Mutations at the helical interface of a minibinder for ATP synthase subunit delta

The target is the delta subunit of ATP synthase from Eubacteriales, a protein that in bacteria helps tie the catalytic head of the enzyme to its membrane part. The sequence used here may be one domain of it.

Target sequence: MAKVISKVYGDALFSLALENDKLDTIWEEVRMTRQILSENPTFVKTICHPEITKQDQIKLLDDAFKGKVSDEVMGFFHVLADKKRLKELDAVLEYFDRSAKEYKKIGVVYVTVPMELTKAQQDKIRERILEVSSYETLEMHVETDASLLGGMVIRIGDEILDNSIRSKMEHMARKINQIKLSS

The site on the target combines a greasy surface with a charged rim. Strand residues Val111, Val113, Ile154, Ile156, Ile160 and Leu161 supply much of the hydrophobic surface, and the loops around Pro114 to Thr118 and Leu149 to Met152 extend it. One target helix brings Gln121, Lys124, Ile125, Arg128, Ile129 and Val132, and another brings Arg166, Ser167, Glu170 and His171. The target therefore offers positive charge at Lys124, Arg128 and Arg166, and negative charge at Glu159 and Glu170.

The binder is a minibinder of 68 residues that meets this site with two helices.

Starting design: GLDELIREDEARLVELHARIERLSAKARRLLEAGDDLDLARQTIDDRVIAAVDFHAVLRRYRRRRAMQ

Every structure and every binding outcome described here is calculated by a model, and none has been measured. In the modelled starting complex, helix 2 of the binder lies along the hydrophobic surface: Ile44 rests against Val113, Pro114, Met115 and Leu117 of the target, Val48 against Ile125 and Met152, and Ile49 against Lys124, Ile125 and Arg128. Binder Asp45 and Asp53 form salt bridges with target Lys124 and Arg128. Helix 1 contributes Leu31, beside Pro114, Met115 and Leu149, and Glu21, paired with Arg166. This design is the first running best.

The first mutant carries glutamine 42 to serine and alanine 51 to glutamine, both in helix 2 of the binder. In the presence of these two mutations, predicted binding to the target appears diminished. In the running best, Gln42 only grazes target Gln121 and Lys124, and Ala51 lies close to Ile154 with little real contact. The model does not place the mutant reliably, so its new contacts cannot be read. A plausible reason is that glutamine 51 brings a longer, polar side chain towards hydrophobic Ile154, but the two mutations are not separated. The starting design remains the running best.

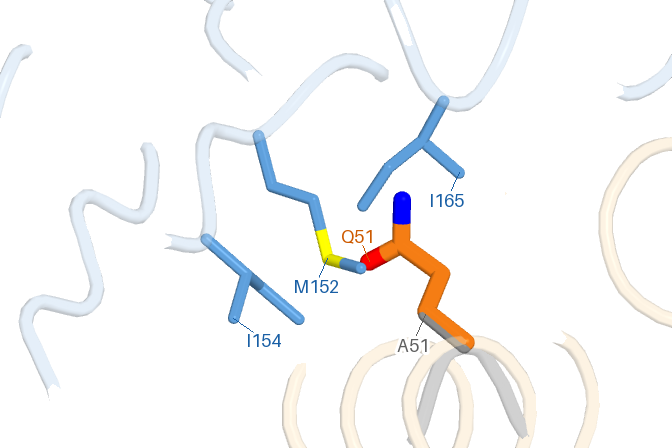
Alanine 51 to glutamine, laid onto the earlier design's pose, with the old side chain in gray, the new one in orange, and target residues Met152, Ile154 and Ile165 in blue. The close-ups each come from a single predicted structure, whose polar contacts are dashed; a bond that most other predictions lack is treated as absent in the text.

The next mutant changes aspartate 53 to methionine, in helix 2. The interaction made by the methionine 53 variant is predicted to lose strength against the running best. Asp53 forms a salt bridge with target Arg128 before the mutation. Methionine has no charge with which to replace it, and this is the likely reason for the loss, although the model offers no trustworthy pose for the mutant. Aspartate 53 is kept.

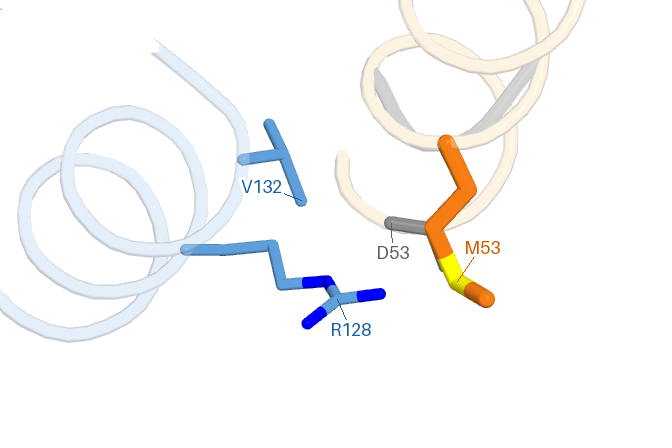
Aspartate 53 to methionine, laid onto the earlier design's pose, with target residues Arg128 and Val132.

Leucine 31 to tyrosine, in helix 1, is then combined with valine 48 to alanine, in helix 2. Honestly, the double mutant looks like a step backward in the prediction. Before the change, Leu31 sits against target Pro114, Met115 and Leu149, while Val48 covers Ile125 and Met152. Alanine is smaller than valine and may cover less of that hydrophobic surface; tyrosine is larger than leucine and adds a polar hydroxyl. Which of the two matters more cannot be told from this pair, and the mutant's own contacts are too uncertain to help. The running best is unchanged.

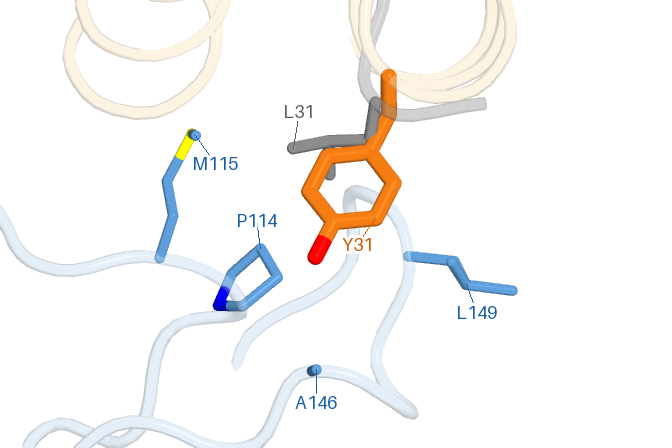
Leucine 31 to tyrosine, with target residues Pro114, Met115, Ala146 and Leu149.

The following mutant carries isoleucine 44 to valine and alanine 56 to glutamate, both in helix 2. According to the prediction, the pair makes the binder far worse at holding the target. Ile44 touches Val113, Pro114, Met115 and Leu117 in the running best, and Ala56 touches Val132. Valine is still hydrophobic, only slightly smaller, whereas glutamate puts a charge next to a target valine. The charge may well be the more damaging change, but no mutant tests it alone, and the pose is not dependable. Both original residues stay.

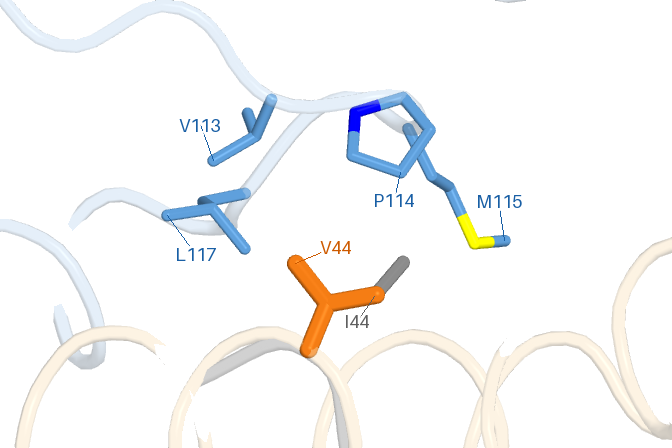
Isoleucine 44 to valine, laid onto the earlier design's pose, with target residues Val113, Pro114, Met115 and Leu117.

Serine 24 to isoleucine, in helix 1, is next paired with valine 48 to proline, in helix 2. In the presence of these mutations, predicted binding to the target appears severely diminished. Ser24 makes only slight contact with target Gly150 and Arg166, while Val48 lies against Ile125 and Met152. Proline fits poorly within a helix, so it probably disturbs the segment that carries most of the interface. That remains an inference, because serine 24 changes at the same time and the model settles on no clear arrangement. The pair is not carried forward.

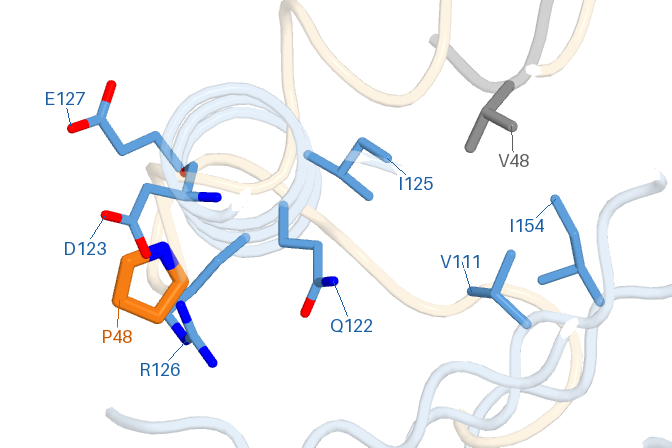
Valine 48 to proline, laid onto the earlier design's pose, with target residues Val111, Gln122, Asp123, Ile125, Arg126, Glu127 and Ile154.

Phenylalanine 54 to isoleucine, in helix 2, is a single mutation. The interaction made by the isoleucine 54 variant is predicted to lose strength against the running best. Phe54 rests on target Met169 before the change. Isoleucine is also hydrophobic but smaller and without a ring, so it may fill the space less well. The uncertain pose of the mutant leaves this unconfirmed, and phenylalanine 54 is retained.

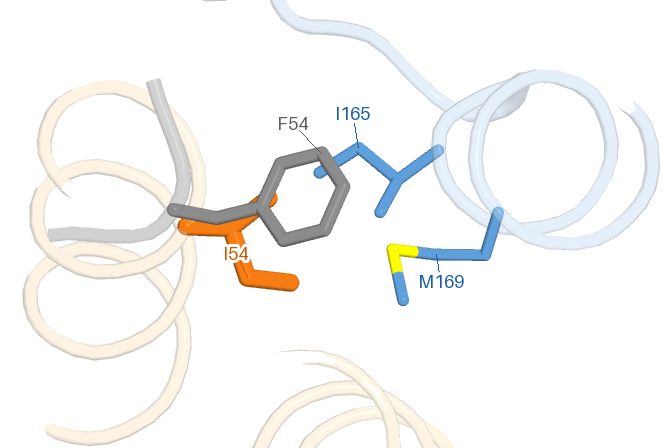
Phenylalanine 54 to isoleucine, with target residues Ile165 and Met169.

Another double mutant has serine 24 to aspartate in helix 1 and isoleucine 49 to arginine in helix 2. Honestly, it looks like a step backward in the model's ranking. Ile49 packs among target Lys124, Ile125 and Arg128 in the running best, whereas Ser24 has only marginal contact with Gly150 and Arg166. Arginine 49 would bring positive charge to a place where the target already has two positive side chains, and repulsion is a reasonable explanation. The contribution of aspartate 24 is unknown, and no firm contacts are available for the mutant. The starting design is still the running best.

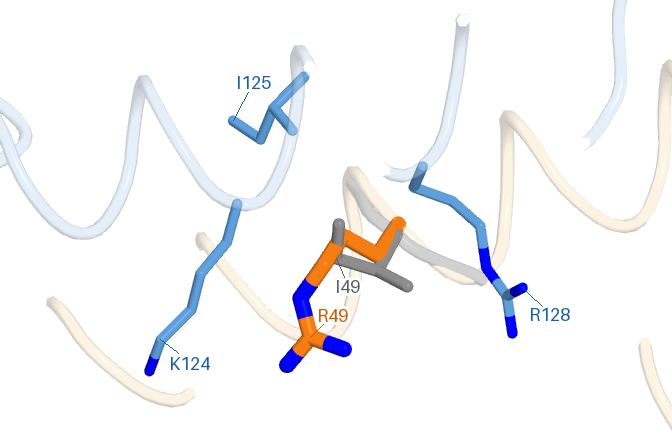
Isoleucine 49 to arginine, with target residues Lys124, Ile125 and Arg128.

The next mutant changes histidine 17 to aspartate, in helix 1. According to the prediction, this mutation makes the binder better at holding the target. Both the histidine and the aspartate contact target Met169, so the direct contact hardly changes. Elsewhere, binder His55 gains contact with Ile156 and Glu159, while binder Ile20 gives up Met169. The negative charge of aspartate may suit the positive residues nearby, such as Arg166 and Lys168, but the contacts alone do not account for the gain. The aspartate 17 mutant becomes the running best.

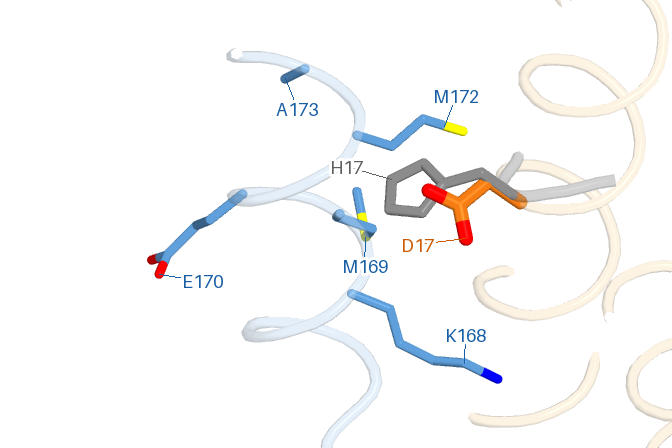
Histidine 17 to aspartate, with target residues Lys168, Met169, Glu170, Met172 and Ala173.

On this new background, arginine 28 to glutamine in helix 1 is combined with histidine 55 to methionine in helix 2. In the presence of the two mutations, predicted binding to the target appears enhanced. Residue 28 has only light contact with the loop at Leu149 and Gly150, and as glutamine it still touches Gly150 lightly. His55 lies against Ile156, Glu159 and Leu161 and hydrogen-bonds to Glu159. Methionine 55 gives up that hydrogen bond, keeps the packing and adds Ile160. A flexible hydrophobic side chain probably suits these strand residues better than histidine does, though the share owed to glutamine 28 is not isolated. Both mutations are carried forward.

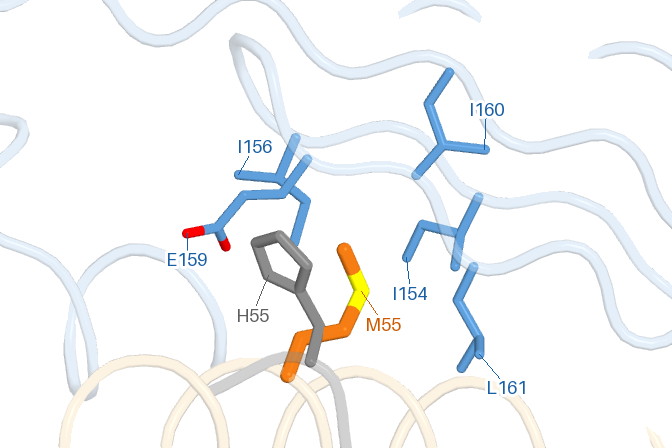
Histidine 55 to methionine, with target residues Ile154, Ile156, Glu159, Ile160 and Leu161.

Two helix 2 positions change next, aspartate 45 to serine and valine 52 to tyrosine. The interaction made by this variant is predicted to lose strength against the running best. Serine 45 still touches target Gln121 but no longer has the salt bridge with Lys124. Tyrosine 52 leaves Arg128, stays on Ile129 and reaches Val132, Ile154 and Ile156, while binder Ala56 loses its place against Val132. The extra hydrophobic contact evidently does not compensate in the model. The lost charge pair at position 45 is a likely contributor, but the mutations are not tested apart. The running best keeps aspartate 45 and valine 52.

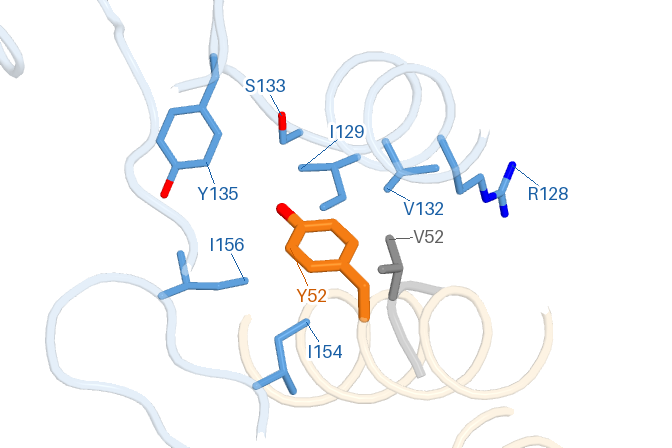
Valine 52 to tyrosine, with target residues Arg128, Ile129, Val132, Ser133, Tyr135, Ile154 and Ile156.

Aspartate 45 is mutated again, now to tryptophan, together with isoleucine 49 to leucine. Honestly, this mutant looks like a large step backward in the prediction. In the running best, Asp45 pairs with target Lys124 and touches Gln121, and Ile49 packs on Lys124, Ile125 and Arg128. Tryptophan is bulky and uncharged, so it cannot keep the salt bridge. Leucine resembles isoleucine in size and polarity, which makes it the less obvious suspect, but the pair leaves the question open and the pose is unresolved. Neither mutation is kept.

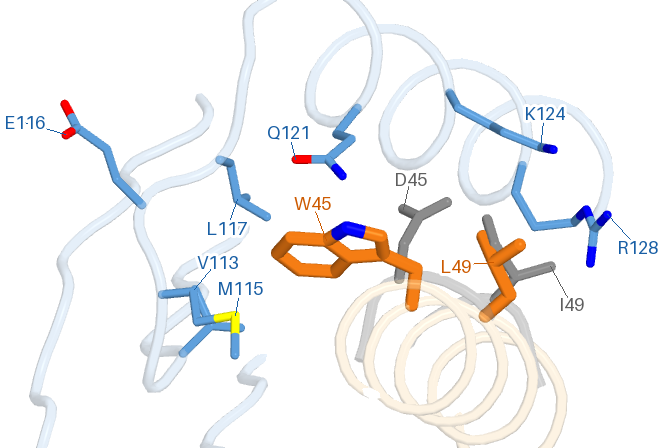
Aspartate 45 to tryptophan and isoleucine 49 to leucine, with target residues Val113, Met115, Glu116, Leu117, Gln121, Lys124 and Arg128.

The next mutant replaces methionine 55 with arginine. According to the prediction, methionine 55 to arginine makes the binder far worse at holding the target. Methionine 55 packs on Ile156, Glu159, Ile160 and Leu161. Arginine could in principle answer the negative charge of Glu159, but it also places a charge among hydrophobic neighbours, and this is the likelier cause of the loss. The model gives no settled contacts for arginine 55, and methionine stays.

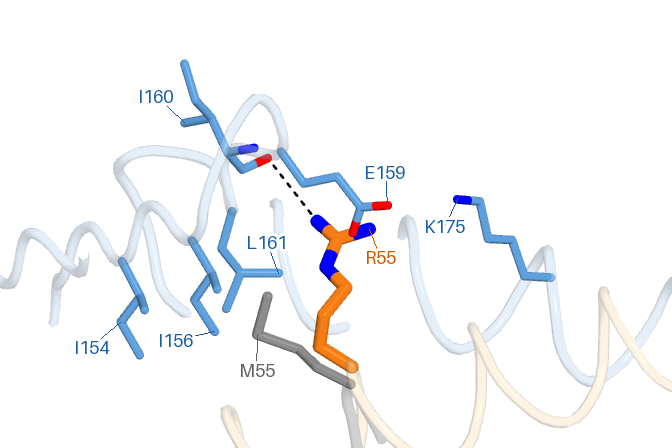
Methionine 55 to arginine, with target residues Ile154, Ile156, Glu159, Ile160, Leu161 and Lys175.

Glutamate 10 to tyrosine, in helix 1, is then combined with arginine 59 to methionine, in helix 2. In the presence of these mutations, predicted binding to the target appears essentially unaffected. Residue 10 has no lasting contact with the target either as glutamate or as tyrosine. Arg59 forms a salt bridge with target Glu159; methionine 59 loses it but still packs on the same residue. That retained packing may soften the loss, although a small effect of one mutation could also hide one from the other. With no clear gain, the running best stays as it is.

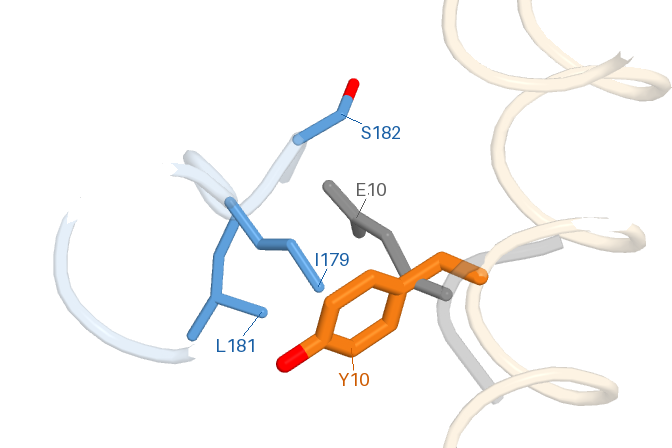
Glutamate 10 to tyrosine, with target residues Ile179, Leu181 and Ser182.

Leucine 31 to tyrosine returns, this time alone. The interaction made by the tyrosine 31 variant is predicted to lose strength against the running best. Leu31 packs on target Pro114 and Leu149; tyrosine keeps Leu149 but loses Pro114. Leucine's compact, wholly hydrophobic side chain seems to suit this loop better. The result also shows that tyrosine 31 is unfavourable in the model without any change at position 48. Leucine 31 is retained.

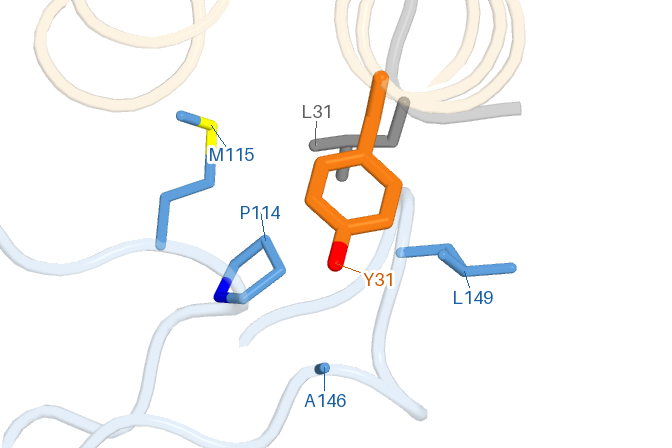
Leucine 31 to tyrosine, with target residues Pro114, Met115, Ala146 and Leu149.

A further pair in helix 2 consists of arginine 47 to leucine and alanine 51 to glycine. Honestly, this mutant looks like an improvement in the prediction. Arg47 hydrogen-bonds to the backbone of target Gly150 and Gly151 and packs on Gly151 and Met152. Leucine 47 gives up the hydrogen bonds and keeps the contact with Met152, while glycine 51 makes only faint contact where alanine packed on Met152. Elsewhere, binder Gln28 gains Leu149 and binder Leu31 gains Met115. Leucine probably matches hydrophobic Met152 well, but the pair does not show how much glycine contributes. Both mutations enter the running best.

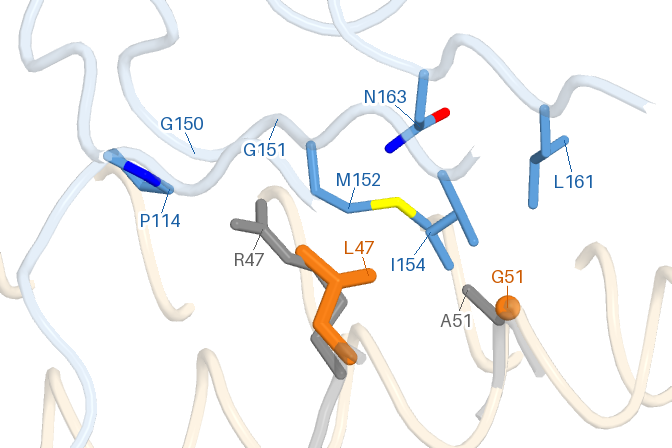
Arginine 47 to leucine and alanine 51 to glycine, with target residues Pro114, Gly150, Gly151, Met152, Ile154, Leu161 and Asn163.

The last mutant changes arginine 59 to tyrosine, in helix 2. According to the prediction, arginine 59 to tyrosine makes the binder far worse at holding the target. Arg59 packs on target Glu159 and forms a salt bridge with it. Losing the charge cannot be the whole explanation, because methionine 59 loses it too and is tolerated in its pair. The bulky ring of tyrosine may be the added problem, but without a reliable pose the contacts do not settle the matter. Arginine 59 is kept.

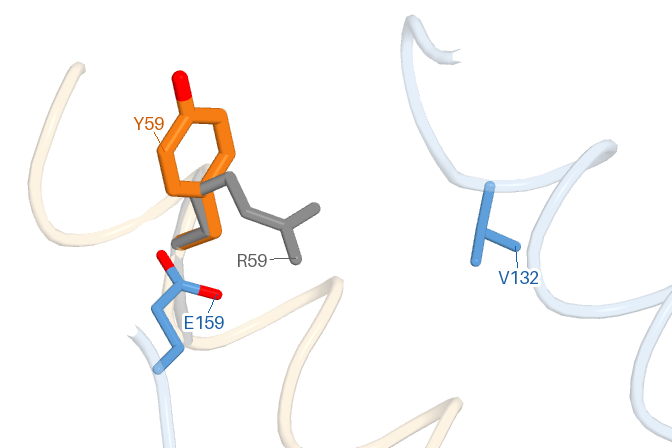
Arginine 59 to tyrosine, laid onto the earlier design's pose, with target residues Val132 and Glu159.

The overall best is therefore the mutant that joins leucine 47 and glycine 51 to aspartate 17, glutamine 28 and methionine 55. It is predicted to bind far better than the starting design.

Final design: GLDELIREDEARLVELDARIERLSAKAQRLLEAGDDLDLARQTIDDLVIAGVDFMAVLRRYRRRRAMQ

Its modelled interface is confident. On helix 1, Asp17 now forms a salt bridge with target Arg166, and Gln28 packs on Leu149 and hydrogen-bonds to Ser167 and His171. Ser24 hydrogen-bonds to Asn163 and to the backbone of Gly150. On helix 2, Met55 covers Ile154, Ile156, Glu159, Ile160 and Leu161. One blemish is binder Glu21, which lies near the like-charged Glu170 of the target.

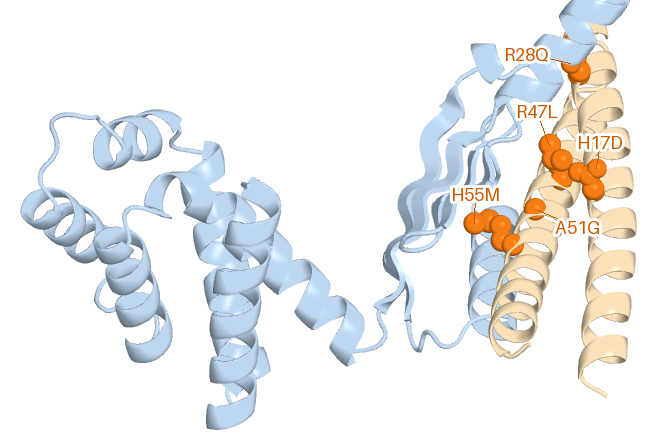
The whole final complex, with the target in pale blue, the binder in pale orange, and the side chains that differ from the start as orange spheres.

Taken together, the predictions favor a binder whose second helix presents a hydrophobic face with acids at chosen points. Position 55 wants a flexible hydrophobic side chain against the target's strand residues: methionine ranks well, and arginine ranks far worse. Position 31 wants leucine rather than tyrosine beside Pro114, and position 54 favors phenylalanine over isoleucine. Leucine at position 47 appears to suit Met152, with the reservation that it arrives together with glycine 51. Isoleucine 44, valine 48 and isoleucine 49 also carry hydrophobic contact, and the mutants that alter them all rank lower, though always with a second mutation present.

For charge, aspartate 53 is best kept opposite Arg128. Aspartate 45, opposite Lys124, looks similarly valuable, although both of its replacements come in pairs. Aspartate 17 is favored near Arg166. Arginine 59 suits Glu159; methionine may be tolerated there, but tyrosine is not. The changes to avoid are a charge placed against the hydrophobic strands, the loss of an acid that faces a target lysine or arginine, and, more tentatively, proline within helix 2 or a larger polar side chain at position 51.